Interviewer: What is the target here, and what are we starting from? I have the target sequence as MPGGADMTRVAGQIEAARFGWLASIPVVGLCLGMQSMATAIARLALKSEEIGIKEAKPDARVASFEPIHVGKDGVLLHRSGLRPISLVPGSRIAAMLGAQASILCNHRYRLSPALEAPLATLGVTVSAHDETGSIADAIEADKHPFFAGMQGHPELSSRDGAPHPLLIAFLDAAAHRS
The starting antibody, heavy chain then light chain, is VH: QVQLVQSGAEVKKPGSSVKVSCKASGGSFSNSPVSWVRQAPGQGLEWMGWILPIFGHPNYAQKFQGRVIITADESSNTAYMELNSLKSEDTAVYYCAKEEEIYDESVGYYYYTVLNIWGQGTMVTVSS VL: DIVLTQTPLSLPVSLGDQASISCRSSQSLQKGNNVYSLHWYLQKPGQSPKLLIYKASNRASGVPDRFSGSGSGTDFTLKISRVEAEDLGVYFCSQNYNPLPVTFGAGTKLELK

The two are predicted to dock like this:
């Protein structure tokens, strides 16, 4: 799953994530890609095509991703820059990144908290949060060859000469598939 | 803030059913879950299940699977819990509760949801 | 299901005492660095439960600062620095780690000696 901010491609990304989930094909999602993965799983768990990413489809009946915070003046909180994340101990993402990790953020929307339980019914869990625990920064599956995504953009943070461990893990899973 | 008002107390015979209502006002109903929690006299709290009203999609605690039916009506902002095949052990106060995001102005983020809005409770007595 | 064990089940106090209530989980409730899915409620006689502490250590709105929560992993503590009459009732810990099912401790009754 490619990362990016192109809202016109979100429907295709959601369907690609659904296909990869159902076919047991490795999937990785970054930023909007993670949001598309979570939306695909929520649609499967709740058997509803009406779930959508509000930023990309403002008329979605049910938001899979909602504003992080709406200020009193109606301005959306913009979470931007390099941000530390809190990793769930024992998770796949914690094994890849260690106890301390950061992501490069550029987003105004977060996974709707009401959707965590539906995702969990299919074995997809939130495995990283922001420092307050209010924003889901990663999702992963425990019963799939590789299904993992992050809210922040890891290839920007890999400029120190080493590939980001999430991308390495994805490529390894993809190589073993065939 | 959301308020939850439940239907009145009921006295039931063993083997019958009860349906308790929970009407929400003053806030969002459809986009956050409604949980049902019961408390037998002098006992602790026991989570029975929940529903996300916009989908009408319940999740039940294993103990109640097959006996409880949780539904929601978006048009009336009302959730329902029906418990079938009642036994004397089902004598309890039944609460509805909503998960609502806790906002902390000092941090500027919404926190994860937690059961912080509770109905007044409905006493259901099951006796011969 | 995650089991929460509260101790003590009954805690007799005099007004002005410190009080301490323990909640132990059958598995870690840690969702991240300093993020725990453990919450505390107070139920006064004849009333619905009310949220006191969420995510182990955060006071809910309107909760006096004499209440504090602490702990990590599997072991959590609620403390009341100076018990007042309005603090009497039954205290429950609760978890929503998976996030379902939600489970509760058996309760600790805070009562006058």
């Amino acid at each position: 799953m490619p990362g990016g901010a192109d809202m016109t491609r979100v429907a295709g990304q959601i369907e690609a994530a659904r296909f990869g989930w159902l076919a047991s094909i490795p999937v990785v999602g970054l930023c909007l890609g993670m949001q598309s993965m979570a939306t695909a799983i929520a649609r499967l768990a709740l058997k509803s095509e009406e779930i959508g990413i509000k930023e990309a489809k403002p008329d979605a009946r049910v938001a899979s991703f909602e504003p992080i915070h709406v200020g009193k003046d109606g301005v959306l909180l913009h979470r931007s820059g390099l941000r530390p994340i809190s990793l769930v101990p024992g998770s796949r993402i914690a094994a890849m990144l260690g106890a301390q990790a950061s992501i490069l953020c550029n987003h105004r929307y977060r996974l709707s908290p009401a959707l965590e339980a539906p995702l969990a019914t299919l074995g997809v869990t939130v495995s990283a949060h922001d420092e307050t625990g209010s924003i889901a920064d990663a999702i992963e599956a425990d019963k799939h060859p590789f299904f993992a995504g992050m809210q922040g953009h890891p290839e920007l943070s890999s400029r120190d000469g080493a590939p980001h461990p999430l991308l390495i893990a994805f490529l390894d899973a993809a190589a073993h598939r065939s | 803030q959301v308020q939850l008002v439940q239907s009145g107390a009921e006295v039931k015979k063993p083997g019958s059913s009860v349906k308790v209502s929970c009407k929400a006002s003053g806030g969002s109903f459809s986009n956050s879950p409604v949980s049902w929690v019961r408390q037998a006299p002098g006992q602790g709290l026991e989570w029975m299940g929940w529903i996300l009203p916009i989908f009408g999609h319940p999740n039940y605690a294993q103990k109640f699977q097959g006996r409880v039916i949780i539904t929601a009506d978006e048009s009336s902002n009302t959730a329902y819990m029906e418990l079938n095949s009642l036994k004397s052990e089902d004598t309890a106060v039944y609460y509805c509760a909503k998960e609502e995001e806790i906002y902390d102005e000092s941090v500027g983020y919404y926190y994860y949801t937690v059961l912080n809005i509770w109905g007044q409770g409905t006493m259901v007595t099951v006796s011969s | 299901d995650i089991v929460l064990t509260q101790t003590p089940l009954s805690l007799p106090v005099s007004l002005g005492d410190q009080a301490s209530i323990s909640c132990r989980s059958s598995q870690s409730l840690q969702k991240g660095n300093n993020v725990y899915s453990l919450h505390w409620y107070l139920q006064k006689p004849g009333q619905s439960p009310k949220l006191l502490i969420y995510k182990a250590s955060n006071r809910a709105s309107g909760v006096p600062d004499r209440f504090s929560g602490s702990g990590s992993g599997t072991d959590f503590t609620l403390k009341i620095s100076r018990v007042e009459a309005e603090d009497l009732g039954v205290y429950f810990c609760s978890q929503n780690y998976n996030p379902l099912p939600v489970t509760f401790g058996a309760g600790t009754k805070l009562e006058l000696k």

Designer: The target is a glutamine amidotransferase-related protein from the bacterium Caballeronia, and the sequence may be only one domain of it. The binder is an antibody Fv. Numbers run sequentially along each chain, so they won't match the usual antibody schemes.

Interviewer: Where does the antibody sit?

Designer: On a mixed surface. One part is a helical stretch of the target, P113 to T121, rich in alanine and proline, with L46 and V62 nearby. Heavy-chain W50, L52 and F55 pack there, as do light-chain P99 and L100. The other part is made of loops, around target I68 to L77 and D130 to I135, where the long third loop of the heavy chain lies. Heavy-chain E101 pairs with target R110 but also sits near target E66, a like charge. Light-chain K55 hydrogen-bonds to the backbone of target T132 and G133.

Interviewer: How far can we trust what follows?

Designer: Structures and outcomes alike are computed, with a structure prediction model's view of the interface deciding each verdict, and nothing has been measured in an assay. Whether any of these antibodies really binds is unknown.

Interviewer: Take heavy-chain Y111->F + heavy-chain Y112->F. If you tried both edits, what outcome for binding would you anticipate?

Designer: Essentially no change is predicted, so the starting antibody stays the working design. Before, the backbone of Y111 hydrogen-bonds to target S134, and Y112 packs against target G133. Afterwards F111 packs on S134, while F112 makes only slight contact with it. Both side chains stay aromatic and lose just a hydroxyl, which probably explains the small effect.

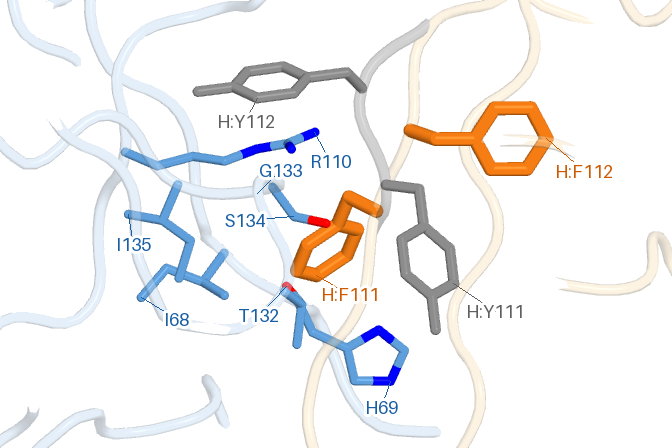
Heavy-chain Y111->F + Y112->F, with the old side chains in gray, the new ones in orange and target residues including T132, G133 and S134 in blue. Only one of the repeated predictions is pictured each time, with dashes for its possible hydrogen bonds; the text counts only contacts that most of the models share.

Interviewer: Now a single edit, heavy-chain Y112->R. How would it change the interaction with the target?

Designer: It is predicted to strengthen it, by a large margin, and this candidate becomes the working design. Y112 only packs on target G133. R112 packs on target P113 instead, and its side chain hydrogen-bonds to the backbone there. Nearby, Y109 gains a hydrogen bond to target D130, and Y111 trades its backbone hydrogen bond to S134 for packing on that residue. The likely reason is that arginine is long and polar enough to pack and hydrogen-bond at once.

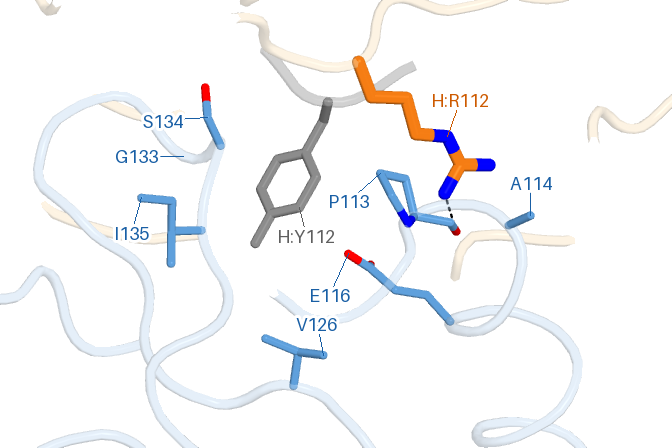
Heavy-chain Y112->R, drawn with target P113, E116, G133 and S134.

Interviewer: Next, heavy-chain P33->G + heavy-chain V107->I. Describe how that candidate binds compared with the working design.

Designer: It is modelled to bind just as the working design does, so neither edit is kept. P33 has only slight contact with target A114, and G33 has none that lasts. V107 packs on target T132, and so does I107. Little was at stake at 33, and valine and isoleucine are both greasy and similar in size, which would fit a level result.

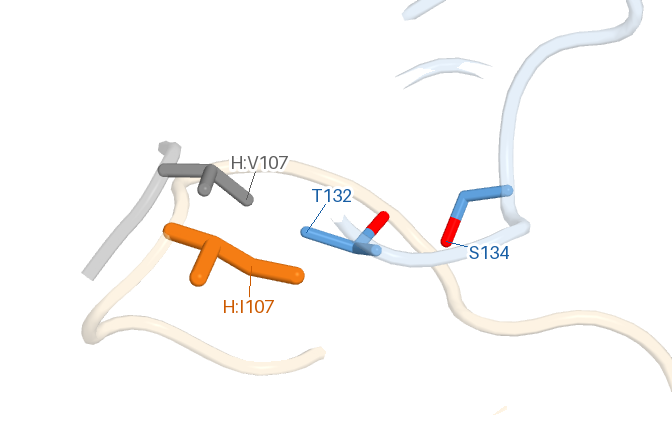
Heavy-chain V107->I, drawn with target T132 and S134.

Interviewer: What is the expected binding outcome of heavy-chain Y103->R + light-chain N33->F?

Designer: Probably diminished binding, according to the prediction, and the working design stands. Heavy-chain Y103 packs on target H69, and R103 finds no steady partner. In the light chain, the backbone of N33 hydrogen-bonds to target S86; F33 packs on target Q100 instead. Losing the aromatic contact with H69 may matter, but the two edits came together and can't be separated.

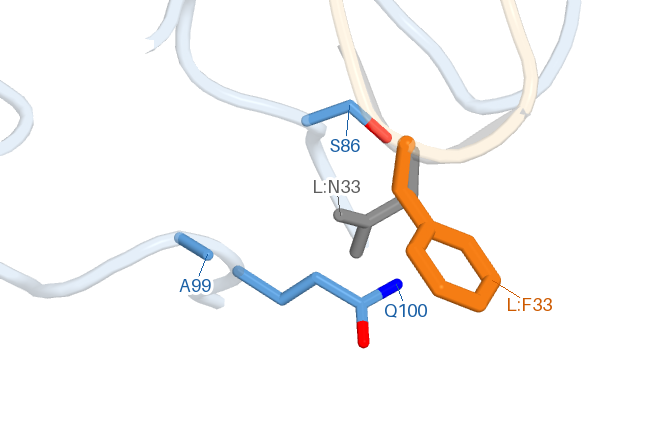
Light-chain N33->F, drawn with target S86, A99 and Q100.

Interviewer: Consider heavy-chain G108->P + heavy-chain R112->K. Does that candidate still hold onto the target as well as before?

Designer: No, it is predicted to hold on less well, and it is set aside. K112 loses both the packing on target P113 and the hydrogen bond to its backbone. G108 lightly touches target H69 and L77, and P108 keeps only the H69 part. Y103 also lets go of H69. Lysine keeps the positive charge, so charge alone is perhaps not enough at 112, though G108->P may share the blame.

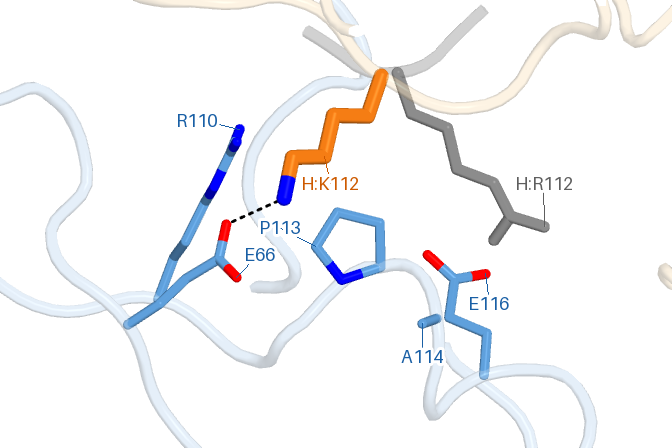
Heavy-chain R112->K, drawn with target E66, R110, P113 and E116.

Interviewer: Is it correct to say that heavy-chain R112->V + light-chain Y97->L outperforms the working design in binding the target?

Designer: Incorrect; it is expected to underperform, and badly, so the working design is unchanged. V112 only grazes target P113, where R112 packs and hydrogen-bonds. Light-chain Y97 had slight contact with target V88, and L97 has none that holds. Heavy-chain E101 also loses its salt bridge with target R110, and light-chain V35 its packing on G133. Valine is short and can't hydrogen-bond through its side chain, a plausible part of the loss.

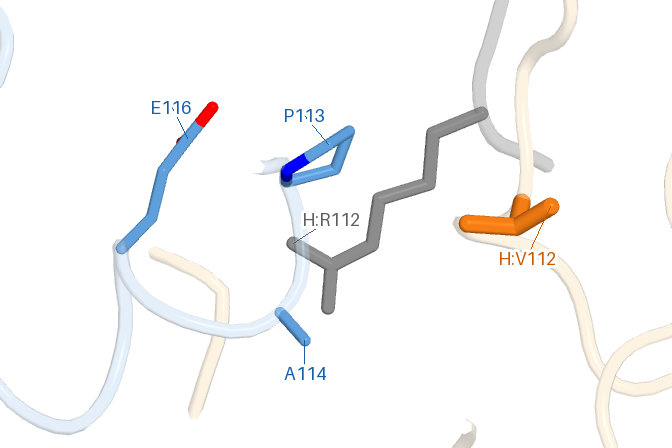
Heavy-chain R112->V, drawn with target P113, A114 and E116.

Interviewer: And heavy-chain H57->F + heavy-chain Y110->P? If you tried it, what outcome would you anticipate?

Designer: A predicted improvement, and both edits are carried forward. H57 packs on target L46, whereas F57 shows no steady contact in this model. Y110 packs on target H69, with its backbone hydrogen-bonded to R110; P110 packs on I68 instead. R112 gains packing on target S134, while Y109 loses I68 and Y111 loses S134. E101 no longer sits close to target E66, and easing that like-charge clash may help, but the contacts don't show which edit deserves credit.

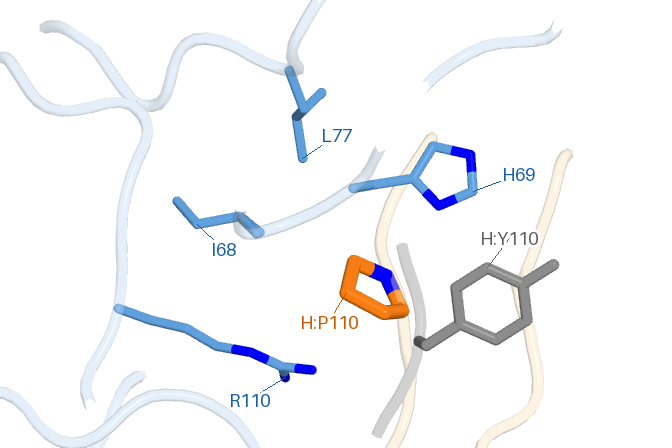
Heavy-chain Y110->P, drawn with target I68, H69, L77 and R110.

Interviewer: On that updated design, how would heavy-chain R112->S + light-chain G32->Y change the interaction with the target?

Designer: It is predicted to weaken it severely, so the working design stays. R112 now packs on target P113 and S134, forms a salt bridge with E116, and hydrogen-bonds to S134 through its backbone. Light-chain G32 only brushes target S86 to P89. The model can't place either new residue reliably, so there are no new contacts to compare. Serine has no charge to offer E116, which is one likely cost.

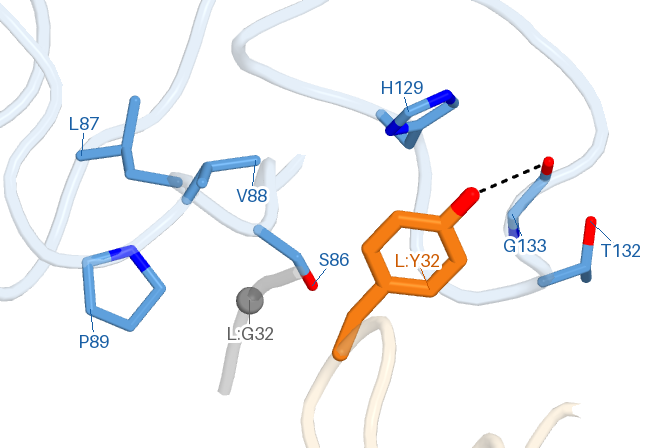
Light-chain G32->Y, drawn with target S86, L87, V88, P89 and H129.

Interviewer: Describe how the candidate with heavy-chain Y111->I + light-chain A60->L binds compared with the working design.

Designer: It is predicted to bind more tightly, and it becomes the working design. Y111 packs on target T132, while I111 packs on both T132 and S134. Light-chain position 60 has no steady target contact before or after. Y109 regains packing on I68, and P110 shifts from I68 to H69. A compact greasy side chain seems to suit position 111, though A60->L was never tested apart from it.

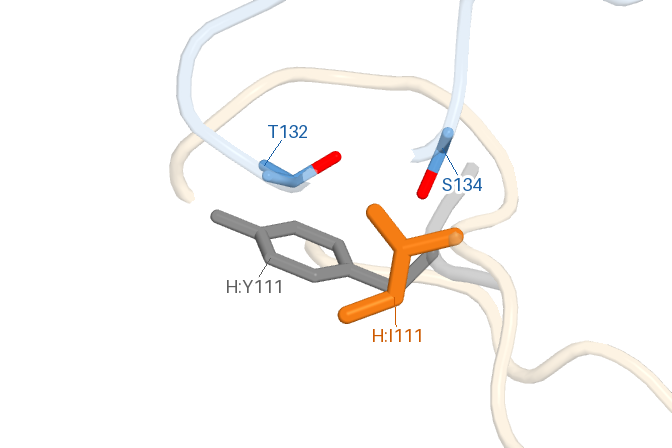
Heavy-chain Y111->I, drawn with target T132 and S134.

Interviewer: Light-chain V35->I on its own: what is the expected binding outcome?

Designer: Probably unchanged binding, by the prediction, so V35 remains. V35 lightly touches target S86, E131 and G133, and I35 packs more firmly on S86 and G133. The swap adds one carbon to a greasy side chain, and that extra contact brings no predicted gain.

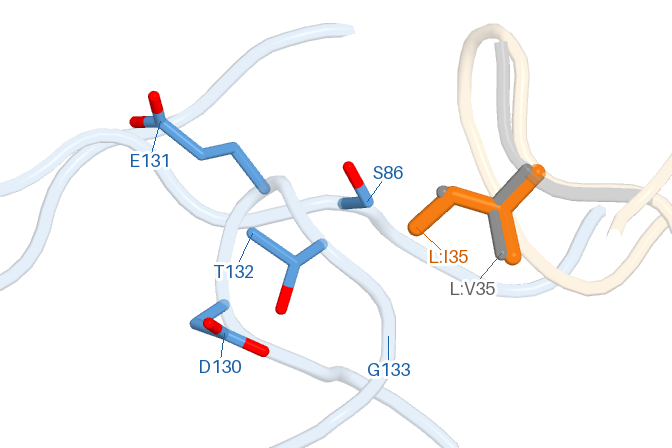
Light-chain V35->I, drawn with target S86, E131, T132 and G133.

Interviewer: With heavy-chain F57->V + heavy-chain Y109->A, does the candidate still hold on as well as before?

Designer: No, it is expected to hold on less well, and the working design is kept. F57 now packs on target L46, which V57 only grazes. Y109 packs on target I68, L77 and I135 and hydrogen-bonds to D130; A109 has just a light touch on T132. I54 gains packing on R61, and P110 moves from H69 to I68 and adds a backbone hydrogen bond to S134. Alanine is too small to replace what tyrosine does, which probably outweighs those gains.

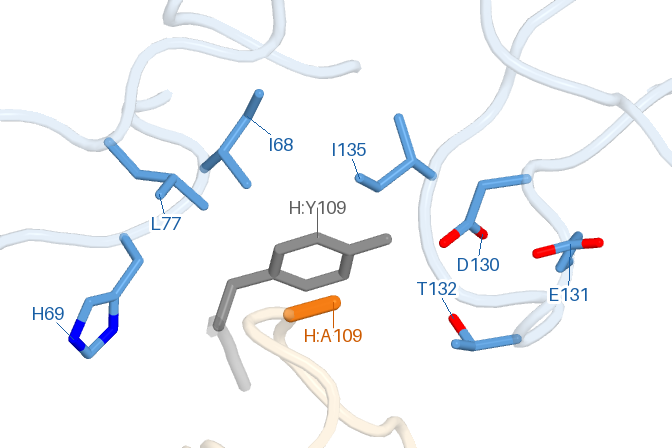
Heavy-chain Y109->A, drawn with target I68, L77, D130 and I135.

Interviewer: Is it correct to say that heavy-chain Y109->N + heavy-chain P110->Y outperforms the working design?

Designer: Incorrect; the prediction is that it underperforms, so neither edit is kept. N109 gives up the greasy contacts and D130, and instead hydrogen-bonds to the backbone of target H69 and G71 and packs on V70. P110 packs on H69, while Y110 packs on K72. Y103 moves from H69 to G71 and K72, and I111 loses T132. Asparagine is polar and poorly matched to I68, L77 and I135, a likely factor alongside the wider rearrangement.

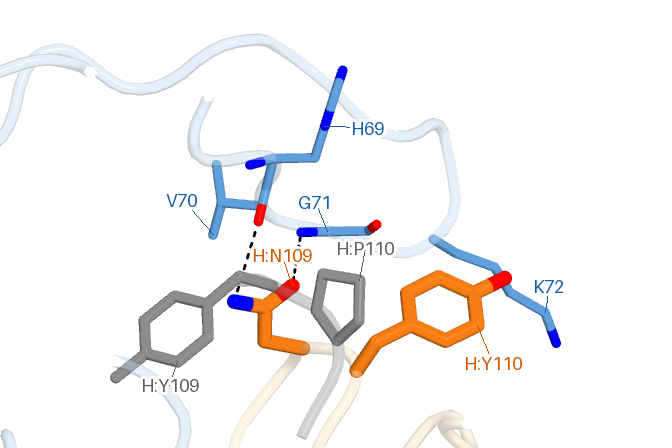
Heavy-chain Y109->N + P110->Y, with the old binder laid onto the new pose and target H69, V70, G71 and K72 drawn.

Interviewer: Then heavy-chain I111->Y + heavy-chain R112->Y. What outcome would you anticipate?

Designer: A large predicted decline, and the working design stands. I111 packs on target T132 and S134; Y111 turns to R110, packing there and hydrogen-bonding through its backbone. Y112 packs on T132 and S134 but lacks R112's salt bridge with E116, its packing on P113 and its backbone bond to S134. E101 is again close to target E66. Losing the charge pairing with E116 is a probable cause, though both positions changed.

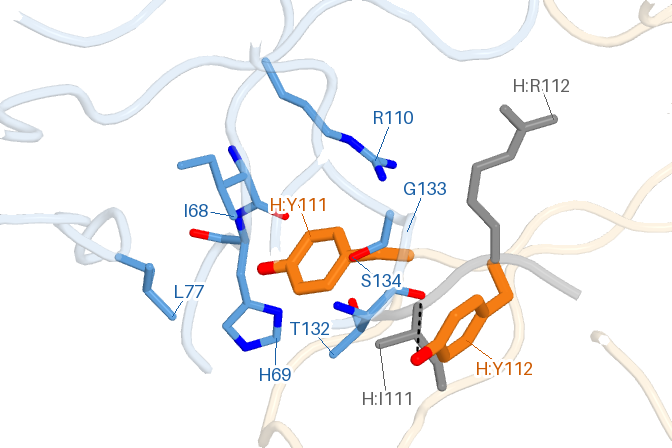
Heavy-chain I111->Y + R112->Y, drawn with target R110, T132, G133 and S134.

Interviewer: How would heavy-chain P33->L change the interaction with the target?

Designer: It likely wouldn't change it, by the prediction, so P33 stays. Both P33 and L33 pack on target A114. Around them, L52 shifts from A114 to L46, W50 loses A117, and Y109 gains H69. One greasy residue replaces another, and the gains and losses seem to balance.

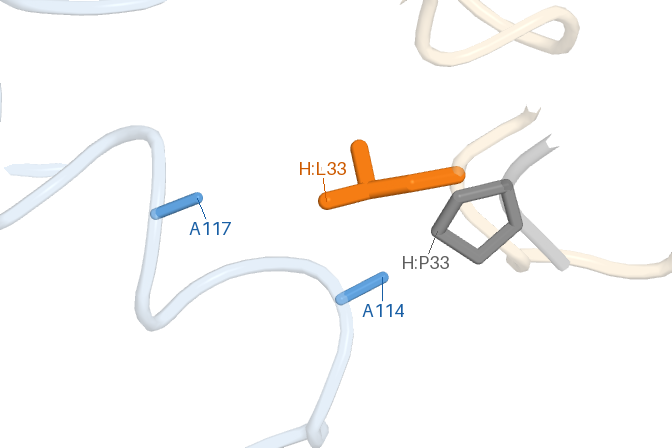
Heavy-chain P33->L, drawn with target A114 and A117.

Interviewer: Describe how heavy-chain G108->R + light-chain L100->F binds compared with the working design.

Designer: It is predicted to bind far more weakly, so the working design is kept. R108 only grazes target L77, much as G108 grazes H69 and L77. Light-chain L100 and F100 both pack on target A117. The clearest loss is that heavy-chain Y109 drops I68 and L77. The bulk of arginine may disturb that neighbour, but the contacts don't fully explain so large a drop.

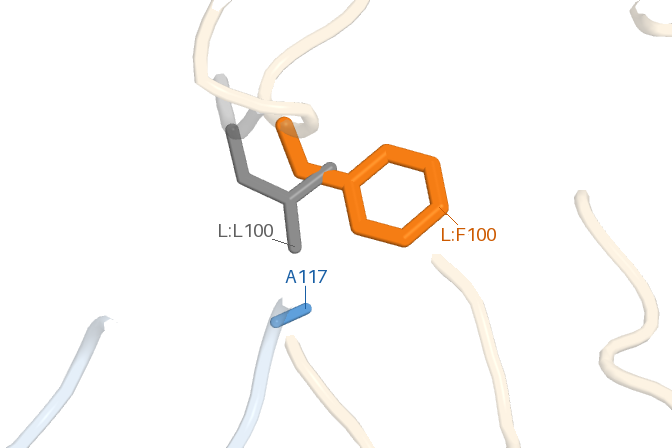
Light-chain L100->F, drawn with target A117.

Interviewer: So which design comes out on top?

Designer: The one carrying heavy-chain Y112->R, H57->F, Y110->P and Y111->I, plus light-chain A60->L. It is predicted to be far better than the start. Its sequence is VH: QVQLVQSGAEVKKPGSSVKVSCKASGGSFSNSPVSWVRQAPGQGLEWMGWILPIFGFPNYAQKFQGRVIITADESSNTAYMELNSLKSEDTAVYYCAKEEEIYDESVGYPIRTVLNIWGQGTMVTVSS VL: DIVLTQTPLSLPVSLGDQASISCRSSQSLQKGNNVYSLHWYLQKPGQSPKLLIYKASNRLSGVPDRFSGSGSGTDFTLKISRVEAEDLGVYFCSQNYNPLPVTFGAGTKLELK

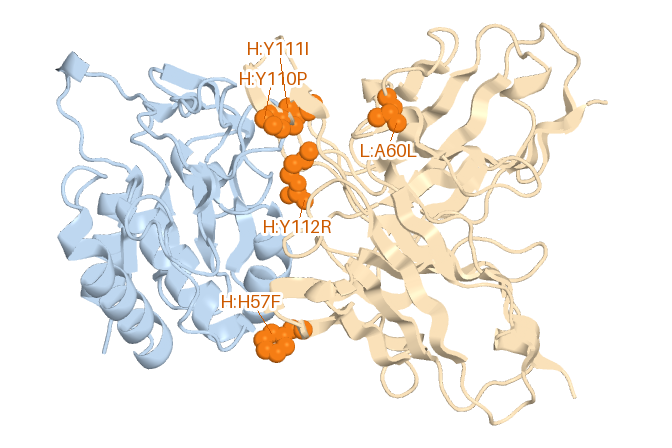
The whole final complex, with the target in pale blue, the binder in pale orange and the side chains that differ from the start as orange spheres.

Interviewer: What does this target want from a binder?

Designer: The predictions favor arginine at heavy-chain 112, beside target P113, E116 and S134. Tyrosine to arginine is a clean single comparison; lysine, valine, serine and a return to tyrosine all fared worse, though each had a partner edit. At heavy-chain 109 they favor tyrosine, greasy enough for target I68, L77 and I135 and able to hydrogen-bond to D130. Alanine and asparagine both did worse there, again in pairs.

Interviewer: And the rest of the surface?

Designer: Isoleucine at heavy-chain 111, proline at 110 and phenylalanine at 57 belong to the best design, but none was isolated. An aromatic at 103 seems worth keeping for target H69. The alanine-rich helix is met by greasy residues: heavy-chain W50, L52 and F55, and light-chain P99 and L100. Of these only L100 was varied, so the case for the others rests on contacts alone. Heavy-chain 33 and 107 and light-chain 35 look tolerant of similar greasy residues.

Interviewer: What should be avoided?

Designer: Small or uncharged side chains at heavy-chain 112, and losing the tyrosine at 109. Be wary of replacing G108, since proline and arginine there both came with losses, and of bringing heavy-chain E101 close to target E66. More contact is also no guarantee: light-chain V35->I gained some without any predicted benefit.